The target is a DUF2384 domain-containing protein.

Target sequence: MSVSFDTVRSLRKLVRLKLGATELERAYLNAPQTALGDRSPQEILERRDFYEIMRLSVMVSSMSPPNHSDTQAA

Starting antibody Fv: VH: QVQLVQSGAEVKKPGASVKVSCKASGYTFTDEPMHWVRQAPGQGLEWMGRIIPADGDTKYAPRLQDRVTMTRDTSTSTVYMELSSLRSEDTAVYYCARNDPGQIHIAYWGQGTTVTVSS VL: DVVMTQSPLSLPVTLGQPASISCKSSQSLLDLEGDNALNWFQQRPGQSPRRLIYEASNRASGVPDRFSGSGSGTDFTLKISRVEAEDVGVYYCMQVLQVPYTFGQGTRLEIK

Every structure and every effect on binding described here is a computational prediction, not a measurement.

The first variant is L:V96D (H: and L: mark the sequentially numbered heavy and light chains; target residues have no prefix). The original valine only grazes Arg16. Predicted affinity increases, making this the current lead. L:Asp96 hydrogen-bonds to Arg16 through its backbone and L:Asp35 gains a salt bridge with Arg9, although H:Ile104 loses its packing on Arg16. An acid probably suits this basic patch.

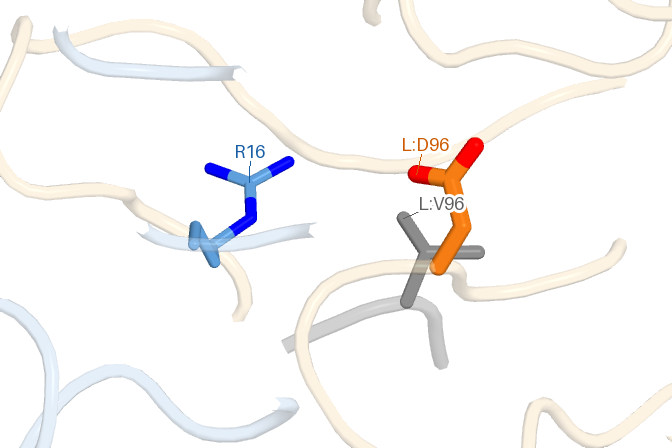
L:V96D beside Arg16, with the old side chain gray, the new one orange and the target blue. Throughout, dashed lines are the polar contacts of just the one model drawn; the text counts only contacts that most of the models share.

L:V99Y replaces a CDR-L3 valine that rests on Gly20 and shares a backbone hydrogen bond with it. The variant is expected to be a stronger binder and becomes the current lead. The pose shifts, and tyrosine keeps both contacts while packing against Leu17 and hydrogen-bonding to its backbone. H:Ile104 also returns to Arg16. The longer reach of tyrosine likely explains the gain.

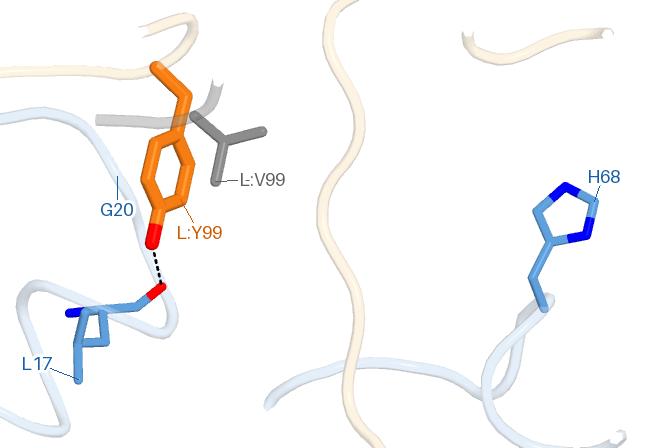
L:V99Y with Leu17, Gly20 and His68.

In CDR-H2, H:T58S trims a threonine that brushes His68. Predicted affinity is lower. Serine makes no lasting contact, and neighboring H:Asp57 trades its hydrogen bond to Ser64 for packing on Pro65, which may be a poor exchange.

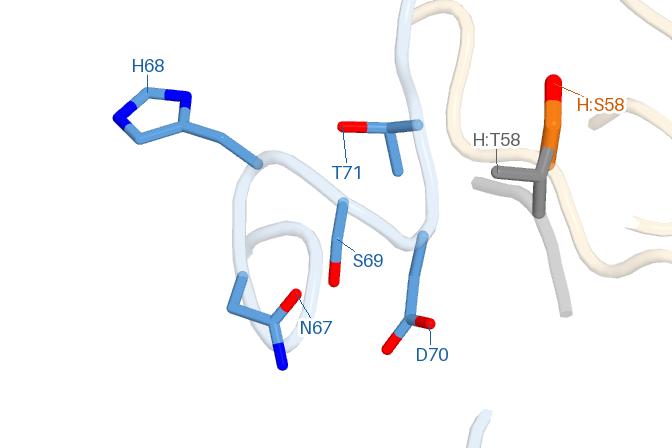
H:T58S near the target stretch from Asn67 to Thr71.

The next variant pairs H:I104P with L:L32F. The isoleucine lies against Lys13 and Arg16, and the leucine against Thr22, Glu25 and Arg26. Predicted affinity decreases sharply. No reliable bound structure emerges, so contacts cannot explain the loss, and this variant alone cannot assign it to either substitution.

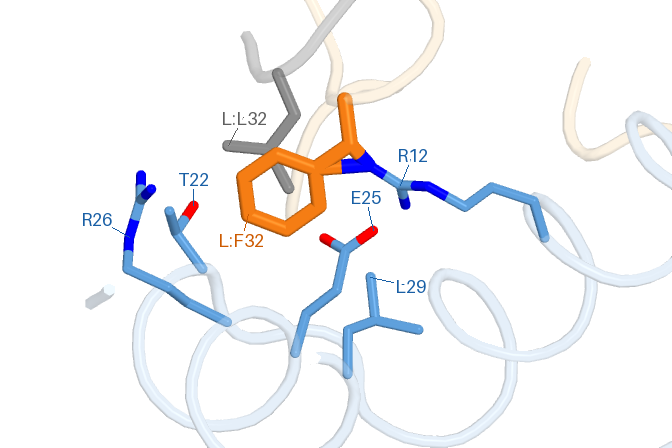
L:L32F among Arg12, Thr22, Glu25, Arg26 and Leu29.

L:L32R changes only that CDR-L1 leucine, which sits on the helix bearing Thr22, Glu25 and Arg26. A much weaker binder is expected. The pose is again uncertain, though a positive charge may be unwelcome beside Arg26.

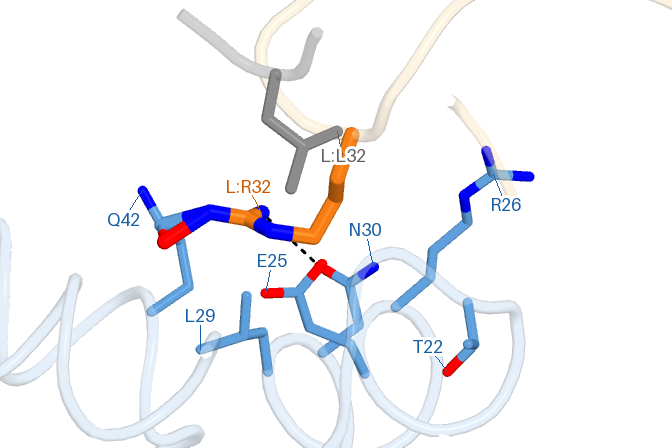
L:L32R with Thr22, Glu25, Arg26 and nearby target residues.

L:Y99D puts an acid in place of the tyrosine spanning Leu17 and Gly20. Predicted affinity is far lower than for the current lead. Aspartate holds Gly20 but loses Leu17, and the shifted pose breaks the hydrogen bonds from H:Asp57 to Ser64 and from L:Asp96 to Arg16. The side chain seems too short to do the tyrosine's job.

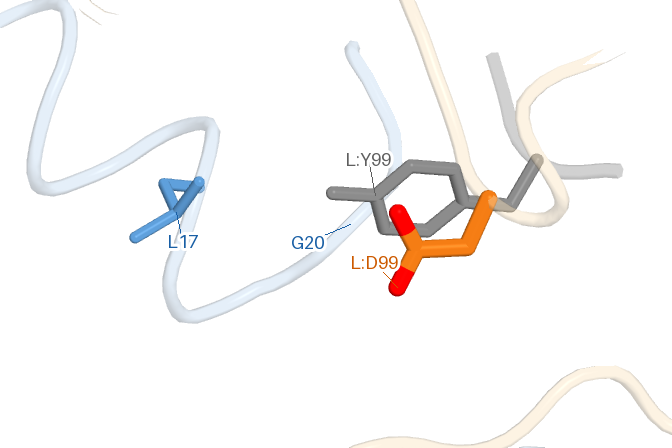
L:Y99D beside Leu17 and Gly20.

L:D31E lengthens a CDR-L1 acid that forms a salt bridge with Arg16. Predicted affinity decreases. The bridge survives, and the L:Leu97 backbone even gains hydrogen bonds to Arg16 and Thr22, so the contacts do not account for the result.

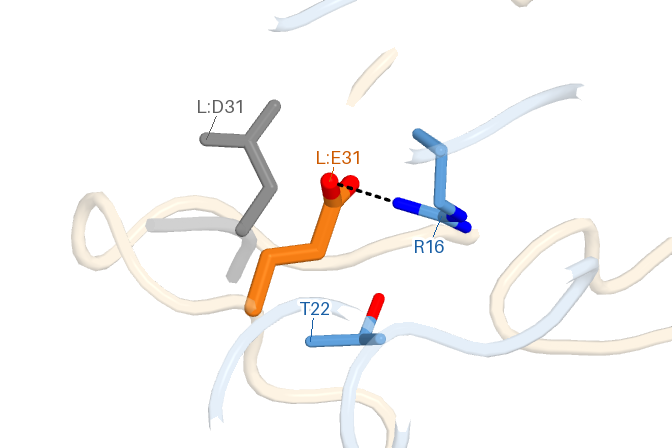
L:D31E with Arg16 and Thr22.

With L:Y99T, a small hydroxyl-bearing residue replaces the tyrosine on Leu17 and Gly20. This is expected to be a far weaker binder. Threonine hydrogen-bonds to the Gly20 backbone but misses Leu17. The pose moves, and H:Asp57 and L:Asp96 again lose their hydrogen bonds. A hydroxyl apparently cannot stand in for the whole ring.

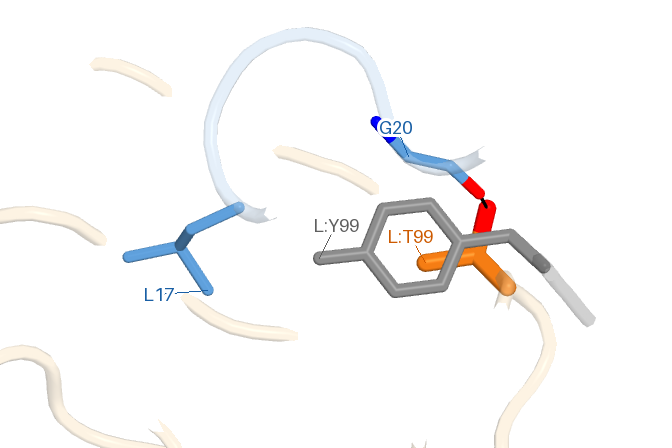
L:Y99T beside Leu17 and Gly20.

H:N99I and L:L32D come together, replacing a CDR-H3 asparagine that skims Leu17 and the leucine on Thr22, Glu25 and Arg26. Predicted affinity is lower. In the altered pose, H:Ile99 has no stable partner, while L:Asp32 forms a salt bridge with Arg26. That bridge may not repay the lost packing, but the two effects cannot be separated.

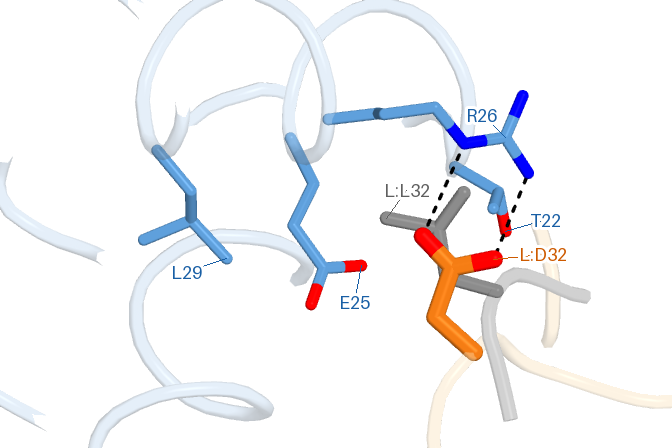
L:L32D facing Thr22, Glu25, Arg26 and Leu29.

H:I104P now appears alone, at the CDR-H3 isoleucine touching Lys13 and Arg16. Predicted affinity decreases, though less than when L:L32F accompanied it, suggesting that phenylalanine added harm of its own. Proline touches the same residues, so the contacts offer no clear cause; it may constrain the loop unfavorably.

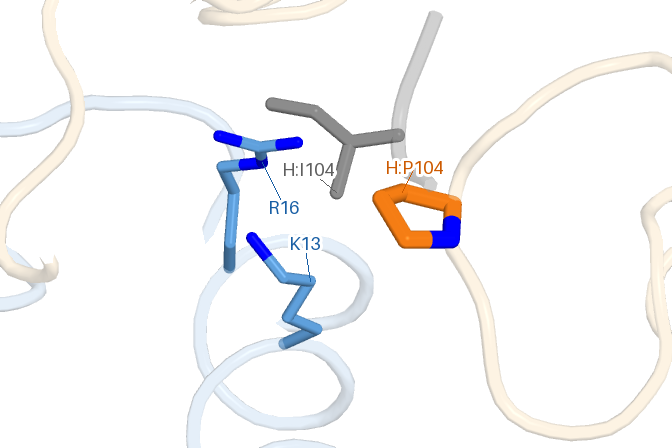
H:I104P against Lys13 and Arg16.

H:T58L places a larger, nonpolar side chain where threonine lightly meets His68. Predicted affinity is essentially unchanged, and the current lead stays. Like serine, leucine finds no steady partner, but here the bond from H:Asp57 to Ser64 survives. That bond may matter more than touching His68.

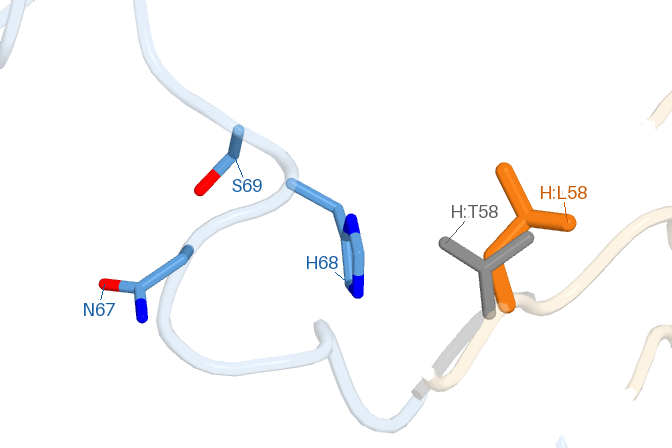
H:T58L near Asn67, His68 and Ser69.

L:L97V shortens a CDR-L3 leucine in marginal contact with Arg16, Gly20, Ala21 and Thr22. The variant is expected to bind about as well as the current lead and is not kept. Valine hydrogen-bonds to Thr22 only through its backbone, so its side chain probably adds little.

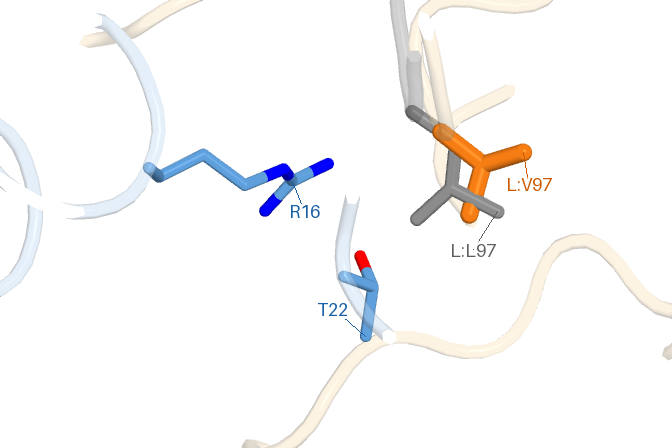
L:L97V with Arg16 and Thr22.

L:L32G removes the side chain that covers Thr22, Glu25 and Arg26. Predicted affinity is much lower. Glycine makes no persistent contact, and H:Asp57 lets go of Ser64. Together with the other replacements here, this suggests that the helix favors a medium-sized aliphatic partner.

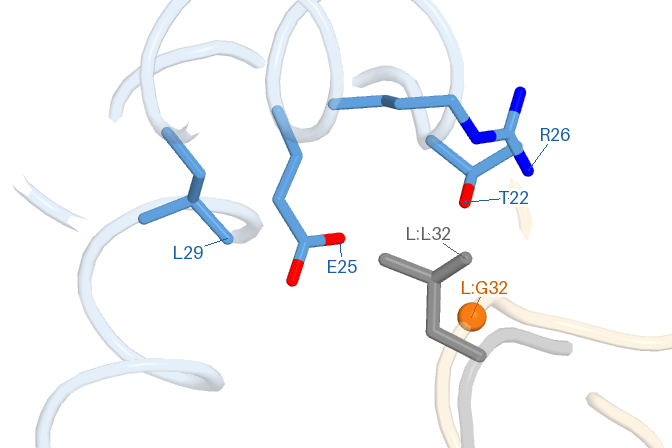
L:L32G opposite Thr22, Glu25, Arg26 and Leu29.

L:L97N brings an amide to the leucine position that loosely borders Arg16 and Gly20 through Thr22. Predicted affinity holds about level, so the current lead stands. Asparagine hydrogen-bonds to Arg16 and Thr22, while H:Ile104 loses Lys13. New hydrogen bonds may only repay the cost of taking polar groups out of water.

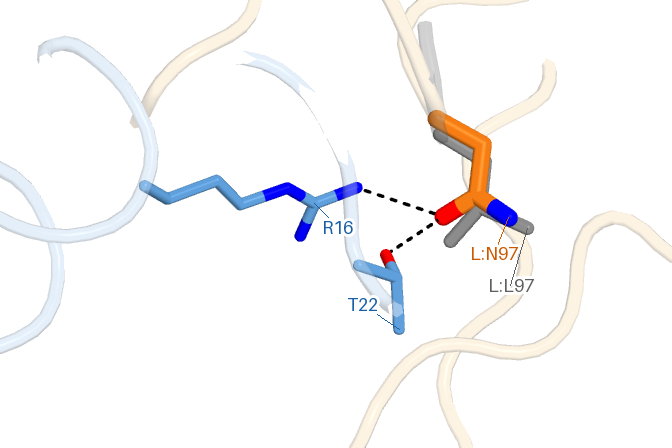
L:L97N with Arg16 and Thr22.

L:A37D and L:L97D add two acids, replacing a CDR-L1 alanine that grazes Arg16 and the same loosely engaged leucine. Predicted affinity is higher, and the pair joins the current lead. The pose adjusts: L:Asp97 hydrogen-bonds to Thr22 through side chain and backbone, and to Arg16 through its backbone, while L:Asp37 only brushes both. L:Asp31 loses its bridge to Arg16, and H:Ile104 leaves Lys13. Extra negative charge near Arg16 plausibly helps, but neither substitution can be credited alone.

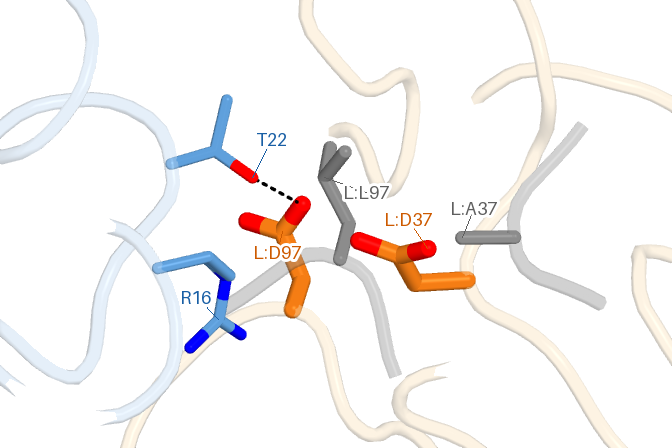
L:A37D and L:L97D around Arg16 and Thr22.

L:Y99G strips away the tyrosine that, in this lead, rests on Gly20 and hydrogen-bonds to the Leu17 and Gly20 backbones. Predicted affinity decreases steeply. There is no dependable pose to inspect, but the result fits a need for a side chain that reaches Leu17.

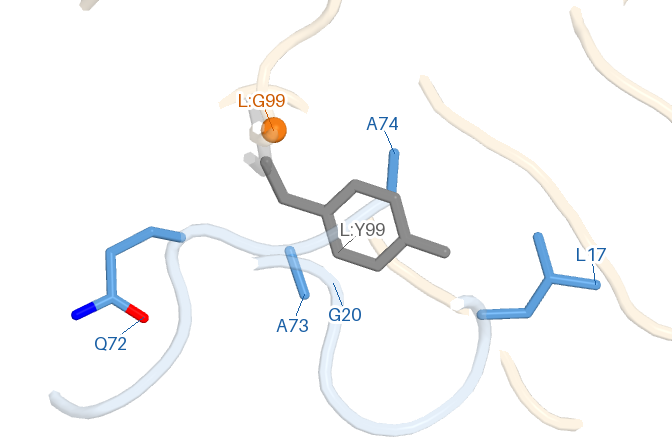
L:Y99G with Leu17, Gly20 and Gln72 through Ala74.

The best design overall carries L:A37D, L:V96D, L:L97D and L:V99Y, and is expected to be a far stronger binder than the start.

Its sequence: VH: QVQLVQSGAEVKKPGASVKVSCKASGYTFTDEPMHWVRQAPGQGLEWMGRIIPADGDTKYAPRLQDRVTMTRDTSTSTVYMELSSLRSEDTAVYYCARNDPGQIHIAYWGQGTTVTVSS VL: DVVMTQSPLSLPVTLGQPASISCKSSQSLLDLEGDNDLNWFQQRPGQSPRRLIYEASNRASGVPDRFSGSGSGTDFTLKISRVEAEDVGVYYCMQDDQYPYTFGQGTRLEIK

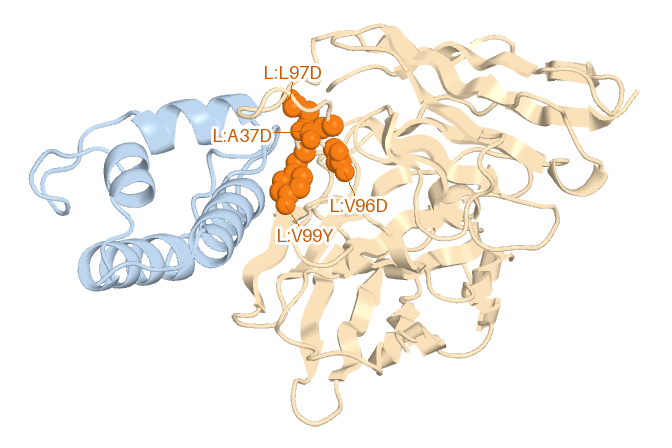
The final complex, with the target pale blue, the binder pale orange and the side chains that differ from the start as orange spheres.

The predictions favor a binder that grips the target from Arg16 to Arg26. They are especially sensitive to L:Tyr99, which links Leu17 and Gly20, and L:Leu32, which covers Thr22, Glu25 and Arg26. They also favor aspartates near Arg16, namely L:Asp96 and the pair L:Asp37 and L:Asp97, with L:Asp31 retained and H:Ile104 packed against that arginine. The rest of the modelled interface was not varied: H:Pro33 and H:Arg50 meet Leu17, H:Ile52 and H:Asp55 hold Lys18, H:Asp57 bonds to Ser64, and L:Gln98 rests on Ala21.

The predictions disfavor small residues in place of L:Tyr99, glycine or arginine (and probably phenylalanine) in place of L:Leu32, and proline in place of H:Ile104. Even the conservative L:D31E and H:T58S lower predicted affinity, and added hydrogen bonds do not necessarily raise it.